# A helical minibinder against an actinomycete response regulator

A phenylalanine on a β-strand is the only aromatic residue at this site on a DNA-binding response regulator from Actinomycetes. Around it lie a largely nonpolar helix face, a pair of aspartates and a loop bearing a lysine.

Target sequence: MTIRVLICDQLPVIADGLRTILDAVPEIDVIGTTQNGMEAIVLVRTLRPDVVVTDLDLQTISGLELIRRLGKEEDSPNVVVFTASHSDKTVSDVLHAGASCLLGKAASPQELITAIQAAAAGQTLLAPSVAERLVRWFRAQPEPQEPVACPEVTELTPREREVTRMVALGMSTEEVASELIIGEATVRTHLYRVRTKLGVRDRAELVSLAYRTGLIHSADRPAFGGDRALQAS

Starting binder, 87 residues: SKEELERELERLRAEADRLYGRISALIEEVQRLKRELAEARARGASEEEIREIEEERAEKQRELWAAQQEMNKILLRISEVEEKIAQ

This is the structural model for those sequences.
């Protein structure tokens, strides 16, 4: 099975370069490129890619607006944002819009390939540096003196609460599955139910709600790679 | 000063033009090596020959990736300088 990828970048030579690099990966099939955000919507509908890799600067509409529009489509592709612009606000905006992953253009080719593969598998990939920046941005907000009451949080099962906390702290579905000793499909089912119960549409909303309701605290450390710290180097 | 910013913008645009040409050339080279690899495999070339072609392709791909990263830095800097001049 190959992952069908659409590449969106305002500069044709960059889109062509990305295609050239990704074509070397047997599991990836770049089925189109475009520089135009409105054209990308048409291509998604006609070509049905599994993953869209996009910059934020596109012709006609921005990449951010593209992500928002694609999120309203049934069976929409998962989106990997690959951009040079990655301020803390950009990270929040992109995740809020519904992107599966955000990579800076300083990322390695392998990091891009990994993000495409994770997005195709329905995973939300939050690189440790991105997760740390999101937590740092959130910590810079005024901390509530009292947790905001949210009745829907009391309707989460204990397992749903555990999954929510881990994801809000930056863990991937694979990491959560490993930590809880359950399948990744089970983690995704829990996340679907959590999103439905809480009425949140993206990771930024989930992080914000988790902080405001007391599921996580500003002193909590992001849980990047659990046991990976013992093996990371 | 505004004059200094405009000089920097001119230099950045010239560098972007050079990188555009270099990226285009690297794309062509990687594609040529991919065709060479396919032809070598079709004629049953030795594993040594296959490996040598693959190594050269991988090197050019690393060069292509690096040139694209440099182009993205230049484009971001151009945008920053243009914004400052417009103020």
């Amino acid at each position: 099975m190959t992952i069908r990828v659409l590449i969106c970048d305002q500069l044709p030579v960059i889109a062509d370069g990305l295609r050239t690099i990704l074509d070397a990966v047997p599991e990836i099939d770049v089925i189109g490129t475009t520089q135009n955000g409105m054209e990308a919507i048409v291509l998604v509908r006609t070509l049905r890619p599994d993953v869209v890799v996009t910059d934020l600067d596109l012709q006609t509409i921005s990449g951010l607006e593209l992500i928002r529009r694609l999120g309203k489509e049934e069976d929409s592709p998962n989106v990997v944002v690959f951009t040079a612009s990655h301020s803390d606000k950009t990270v929040s905006d992109v995740l809020h819009a519904g992107a599966s992953c955000l990579l800076g253009k300083a990322a390695s080719p392998q990091e891009l390939i990994t993000a495409i593969q994770a997005a195709a598998a329905g995973q939300t990939l939050l690189a440790p540096s991105v997760a740390e920046r999101l937590v740092r941005w959130f910590r810079a907000q005024p901390e509530p003196q009292e947790p905001v009451a949210c009745p829907e949080v009391t309707e989460l099962t204990p397992r749903e609460r555990e999954v929510t906390r881990m994801v809000a702290l930056g863990m991937s579905t694979e990491e959560v599955a490993s930590e809880l000793i359950i399948g990744e499909a089970t983690v995704r089912t829990h996340l679907y139910r959590v999103r439905t119960k809480l009425g949140v549409r993206d990771r930024a909303e989930l992080v914000s709600l988790a902080y405001r309701t007391g599921l996580i605290h500003s002193a909590d450390r992001p849980a990047f790679g659990g046991d990976r710290a013992l093996q990371a180097s | 000063s505004k004059e200094e910013l405009e000089r920097e913008l001119e230099r950045l645009r010239a560098e972007a033009d050079r990188l555009y040409g270099r990226i285009s050339a690297l794309i062509e080279e990687v594609q040529r090596l991919k065709r060479e690899l396919a032809e070598a495999r079709a004629r049953g070339a030795s594993e040594e020959e296959i490996r040598e072609i693959e190594e050269e392709r991988a090197e050019k791909q690393r060069e292509l990736w690096a040139a694209q990263q440099e182009m993205n830095k230049i484009l971001l800097r151009i945008s920053e300088v243009e914004e400052k001049i417009a103020q």

Every structure here is computed, and every effect comes from comparing predicted interfaces, with nothing measured.

The binder's first helix lies along target Val13 to Thr20. Its second crosses the same target helix and reaches toward target Phe82 and Lys105. Each trial modifies the running best, initially the starting design.

## The pocket beside Phe82

The sequence containing Trp65 to Gly is predicted to bind far more loosely. The binder's indole packs against target Ile21, Phe82, Ala107, Ser108, Pro109 and Leu112, and the residue hydrogen-bonds to the Ala107 backbone. With glycine, no reliable pose emerges, presumably because the pocket is left empty and the binder helix is less stable.

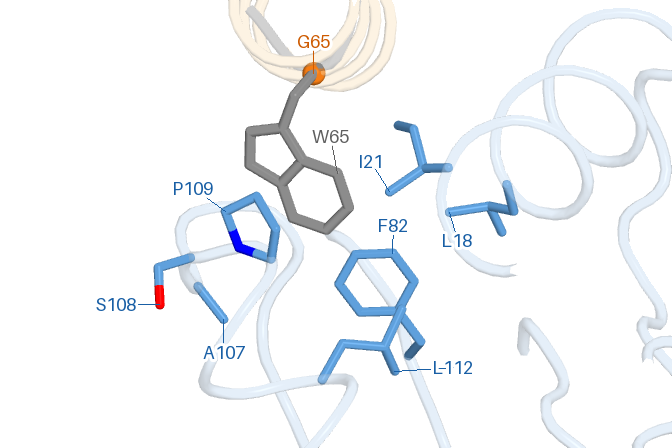
Trp65 to Gly, overlaid on the earlier pose near target Ile21, Phe82 and Pro109, with the old side chain gray, the new orange and target residues blue. Each close-up shows one of several predicted models, with close polar atoms joined by dashes; some don't hold up in repeat predictions, and the text doesn't count them.

## The ends of the target helix and the aspartate pair

Combining Glu6 to Arg, Tyr20 to His and Leu76 to Asp is very harmful to predicted binding. Beforehand, binder Glu6 has no lasting contact, Tyr20 rests on target Val13, and Leu76 grazes target Ala84. The variant cannot be placed with confidence, so no contact identifies the cause.

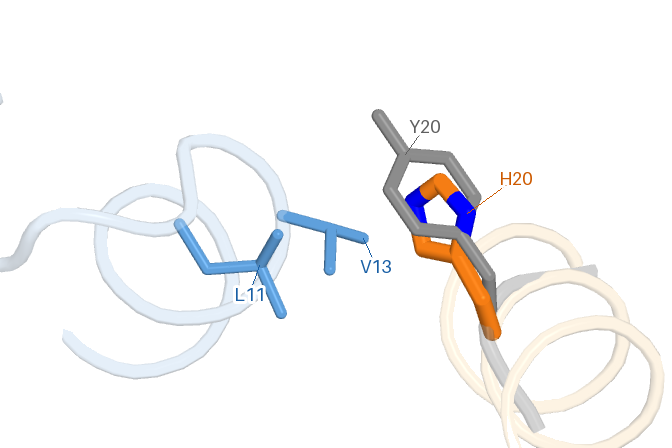
Tyr20 to His, overlaid on the earlier pose beside target Leu11 and Val13.

On this prediction, Tyr20 to His with Arg57 to Tyr would make binding stronger, and both are carried forward. Histidine keeps the contact with target Val13, while tyrosine packs on target Ala24, which arginine only brushed. Binder Leu76 settles onto target Ala84, though binder Lys34 loses its hydrogen bond to the target Thr20 backbone. Histidine alone therefore seems unlikely to explain the previous loss.

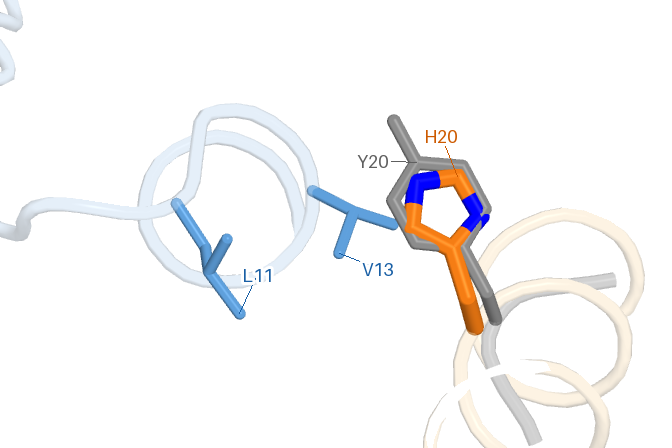
Tyr20 to His beside target Leu11 and Val13.

The sequence containing Gln61 to Leu, Asn72 to Lys and Lys73 to Val binds more tightly in the model and becomes the running best. Leucine packs on target Ile21, which glutamine scarcely reached, and valine keeps the contact with target Lys105. Where asparagine skimmed the surface, binder Lys72 forms salt bridges with target Asp9 and Asp55, hydrogen-bonds to the Phe82 backbone and packs on Phe82 and Thr83. That charge pairing is an attractive explanation, although the three substitutions are not separated.

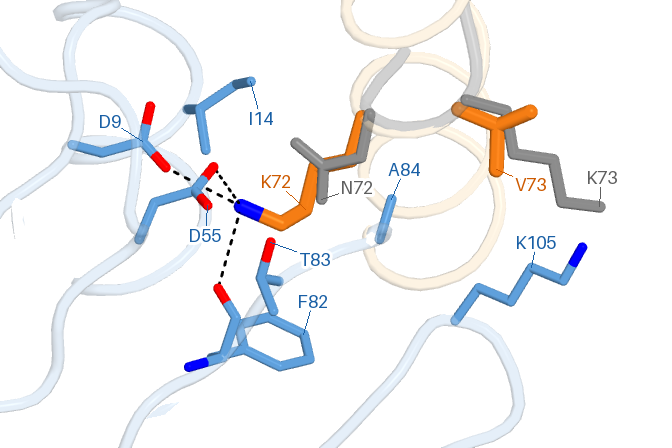
Asn72 to Lys and Lys73 to Val near target Asp9, Asp55, Phe82 and Lys105.

## The helix face and the binder's outer surface

Together, Lys34 to Arg, Tyr57 to Asp and Leu64 to Lys do great harm to computed binding. Binder Lys34 is only marginally in touch with target Asp23, but Tyr57 covers target Ala24, and Leu64 lies over target Gly17, Thr20 and Ile21. Putting charges on these two packing positions may be why no convincing pose remains.

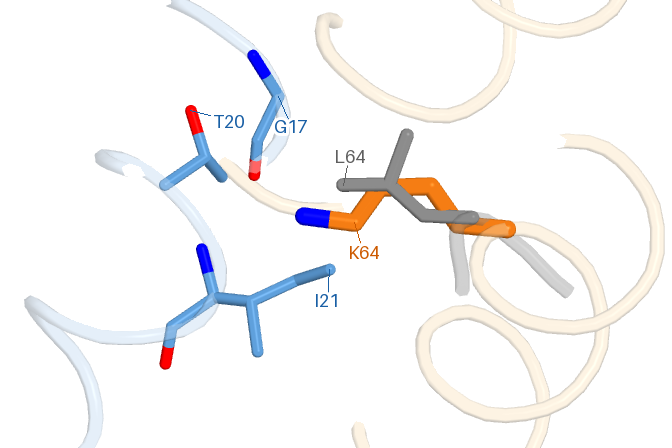
Leu64 to Lys, overlaid on the earlier pose at target Gly17, Thr20 and Ile21.

Glu10 to Arg would leave predicted binding about the same, and is not kept. Neither side chain makes a persistent target contact, so the charge reversal has little to act on.

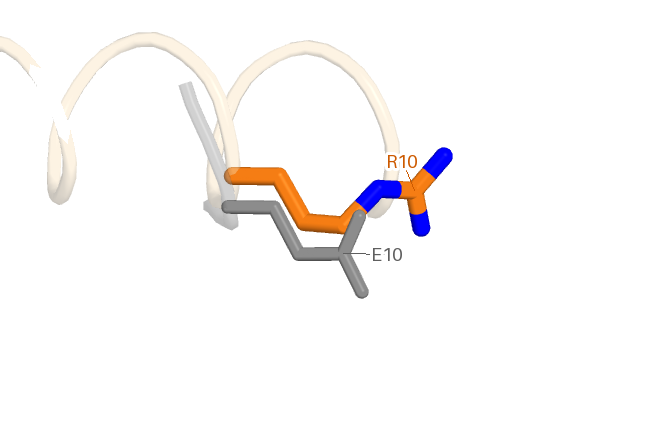
Glu10 to Arg, with no target residue near enough to draw.

## From Gly17 to the Lys105 loop

The sequence containing Tyr57 to Phe and Gln68 to Phe is expected to bind much more loosely. Binder Phe57 still packs on target Ala24. At binder position 68, glutamine's hydrogen bonds to the target Gly17 and Leu18 backbone give way to ring packing on Ile14, Leu18 and Phe82. Binder Leu75 gains target Gln10 and Ile14, but Leu64 comes off target Gly17. The ring may be too bulky to let the helices sit closely, though the lost tyrosine hydroxyl could also matter.

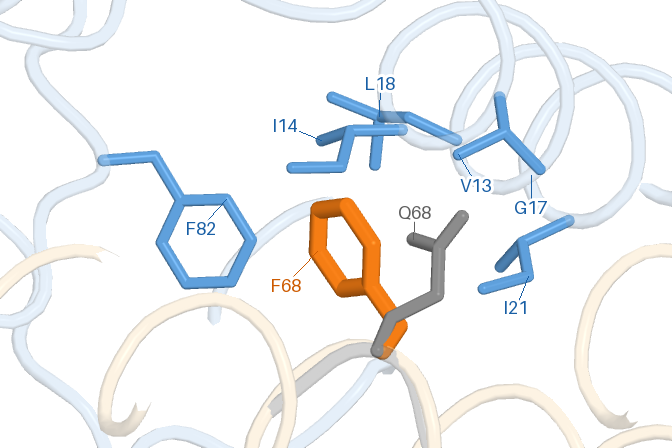
Gln68 to Phe among target Ile14, Gly17, Leu18 and Phe82.

For modelled binding, His20 to Tyr with Gln69 to His is harmful. The restored tyrosine packs on target Val13 just as histidine does. Binder His69 keeps glutamine's hydrogen bond to the target Lys105 backbone and packs on that lysine, but gives up target Phe82. These modest shifts do not clearly explain the loss.

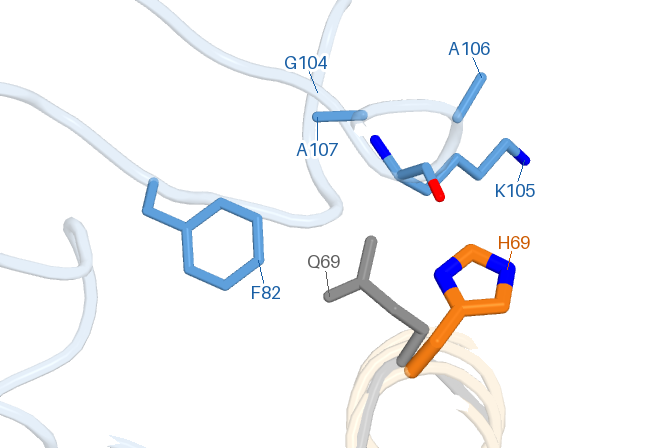
Gln69 to His beside target Phe82 and Lys105.

On this prediction, Ile27 to Trp, Trp65 to Phe and Leu76 to Ser would make binding far weaker. The original residues cover, respectively, target Asp16 and Gly17, the pocket beside target Phe82, and target Ala84 and Ser85. No dependable pose is found. Crowding at the first position, a smaller ring at the second and lost nonpolar surface at the third could each contribute.

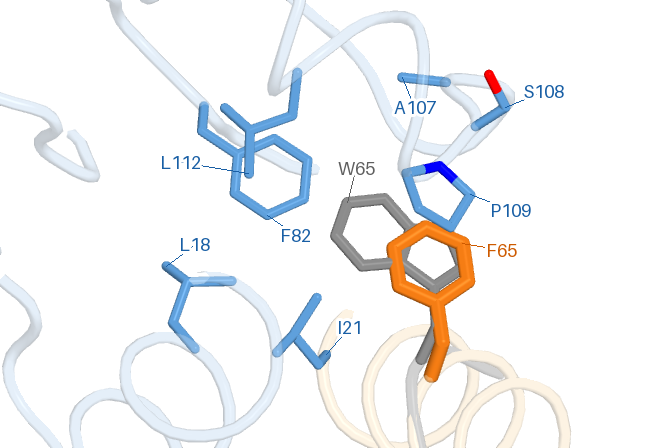
Trp65 to Phe, overlaid on the earlier pose near target Ile21, Phe82 and Pro109.

The sequence containing Gln69 to Val is predicted to bind more tightly, and takes over as the running best. Valine trades glutamine's Phe82 contact and backbone hydrogen bond for packing on target Lys105, whose hydrocarbon stem may suit a compact nonpolar partner. Nearby, binder Gln68 exchanges a backbone hydrogen bond with target Leu18 for one with Ile14. Binder Leu75 gains target Gln10, while Lys72 loses target Thr83.

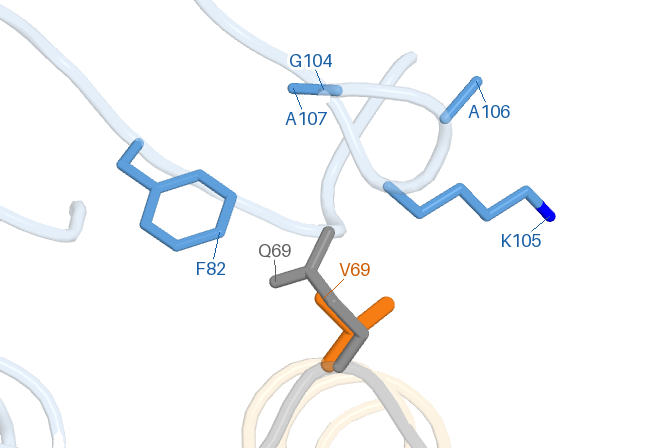
Gln69 to Val beside target Phe82 and Lys105.

## Along the helix from Leu11 to Ile21

The combination of Leu64 to Gln, Leu75 to Val and Leu76 to Thr hurts computed binding. Glutamine replaces packing on target Gly17, Thr20 and Ile21 with a hydrogen bond to the Gly17 backbone. Valine holds target Leu11 but loses Gln10, and threonine hardly reaches target Ala84 and Ser85. Although binder Met71 gains target Leu11, the thinner nonpolar coverage is the likely cost.

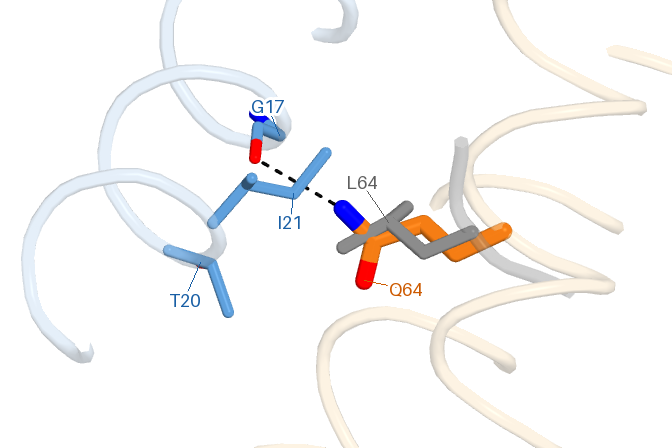
Leu64 to Gln over target Gly17, Thr20 and Ile21.

Ile23 to Thr, Leu64 to Pro and Leu75 to Phe would weaken binding, according to the model. Threonine stays on target Val13 and phenylalanine keeps Leu11 without Gln10, but proline loses all of leucine's steady contacts and may distort the binder helix. New polar links, from binder Gln31 to target Thr20 and binder Lys34 to target Asp23, apparently do not compensate.

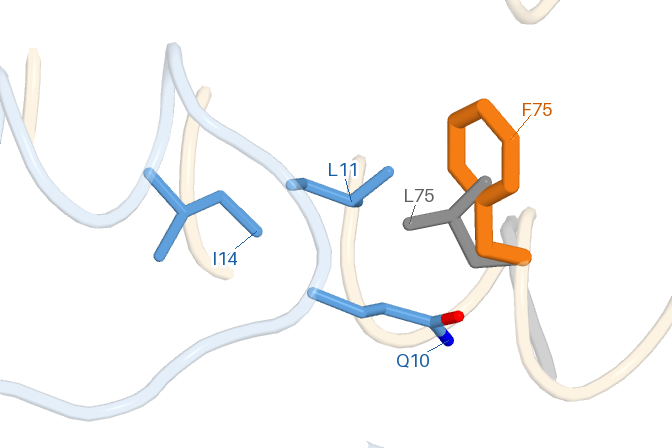
Leu75 to Phe near target Gln10, Leu11 and Ile14.

The sequence containing Gln68 to Ile binds more tightly in the prediction, and the substitution is carried forward. Glutamine's packing and backbone hydrogen bond at target Ile14 disappear, while isoleucine packs on target Gly17 and Leu18, and binder Met71 adds target Leu11. Glycine leaves a shallow hollow on the target helix, which an aliphatic side chain plausibly fills without burying a polar group or needing the room of a phenyl ring.

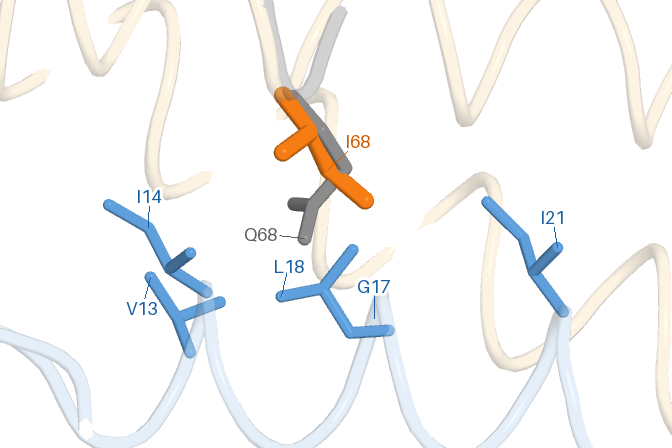
Gln68 to Ile against target Ile14, Gly17 and Leu18.

## Around Thr20, Ile21 and the aspartates

For predicted binding, Glu28 to Arg, Gln31 to Arg and Glu82 to Lys are together inconsequential, and none is retained. Binder positions 28 and 82 have no steady target contact before or after. Binder Arg31 hydrogen-bonds to target Thr20, which glutamine only grazed, but such a bond at the rim probably gains little over water.

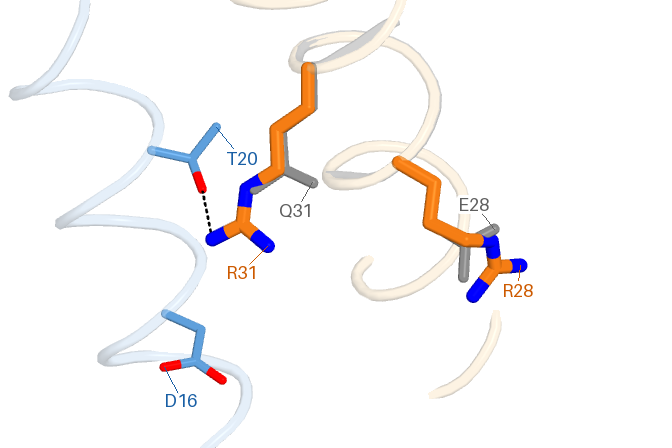
Gln31 to Arg and Glu28 to Arg near target Asp16 and Thr20.

On this prediction, Leu64 to Met, Val69 to Ala and Lys72 to Pro would make binding much weaker. Methionine preserves leucine's contacts, whereas alanine nearly lets go of target Lys105. Proline packs on target Ala84 but forfeits the salt bridges to Asp9 and Asp55 and the Phe82 backbone hydrogen bond. Binder Leu75 and Leu76 also lose contacts. Proline is the leading suspect, though it is not tested alone.

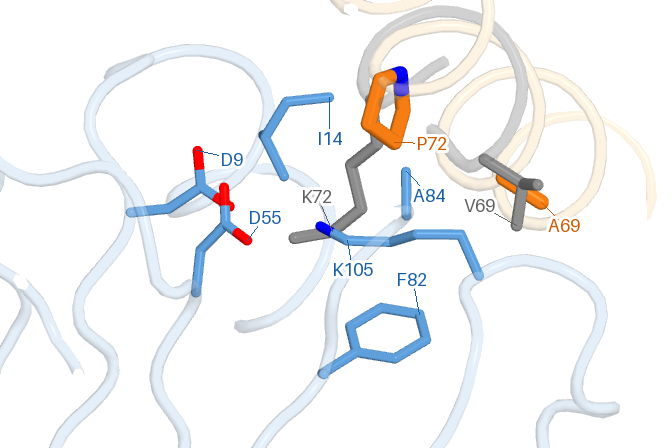
Lys72 to Pro and Val69 to Ala near target Asp9, Asp55, Phe82 and Lys105.

The sequence containing Leu61 to Ala is predicted to bind about as tightly, and the leucine stays. Alanine all but loses the packing on target Ile21, which binder Leu64 and Trp65 also cover. This suggests that the earlier three-part gain owes more to binder positions 72 and 73.

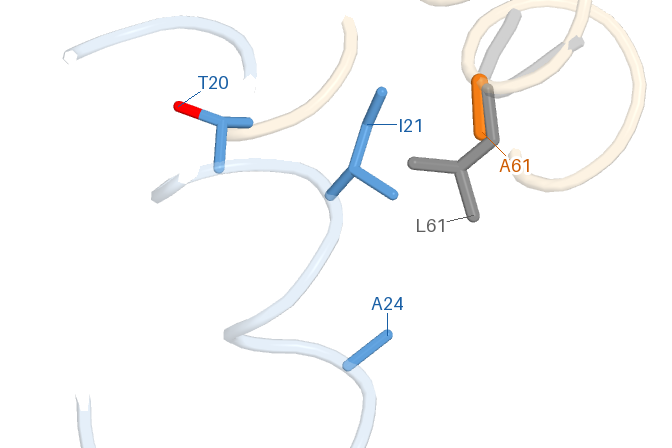
Leu61 to Ala beside target Thr20, Ile21 and Ala24.

## What the target wants from a binder

The best design overall carries His20, Tyr57, Leu61, Ile68, Val69, Lys72 and Val73. Its modelled interface is confident, and its predicted binding is far better than the starting design's.

Final binder: SKEELERELERLRAEADRLHGRISALIEEVQRLKRELAEARARGASEEEIREIEEEYAEKLRELWAAIVEMKVILLRISEVEEKIAQ

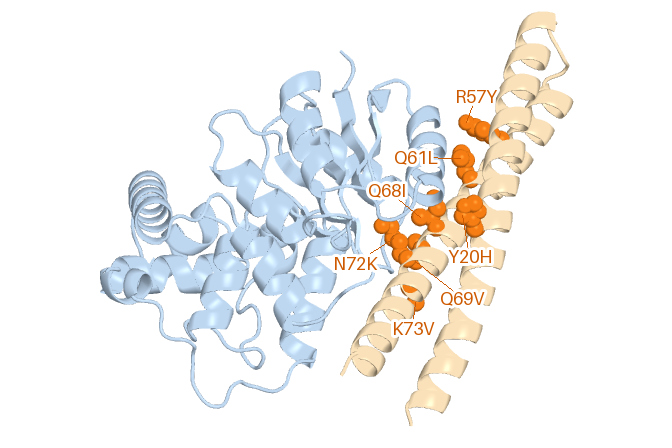
The final complex, with the target pale blue, the binder pale orange and side chains that differ from the start as orange spheres.

The predictions favor an interface carried by the binder's second helix. Single substitutions give the firmest evidence: tryptophan at binder position 65 for the pocket beside target Phe82, isoleucine at 68 against target Gly17 and Leu18, and valine at 69 against target Lys105. Grouped substitutions support lysine at binder position 72, facing target Asp9 and Asp55, and nonpolar packing from binder Tyr57, Leu64, Leu75 and Leu76. The first helix adds His20, Ile23, Ile27 and Val30 along target Val13 to Thr20. Binder position 61 tolerates alanine, and the charge changes tried at 10, 28, 31 and 82 make little difference.

The predictions argue against shrinking binder Trp65. Less directly, they disfavor a bulky ring at binder position 68, polar or charged residues at 64 and 76, and proline within the binding helix.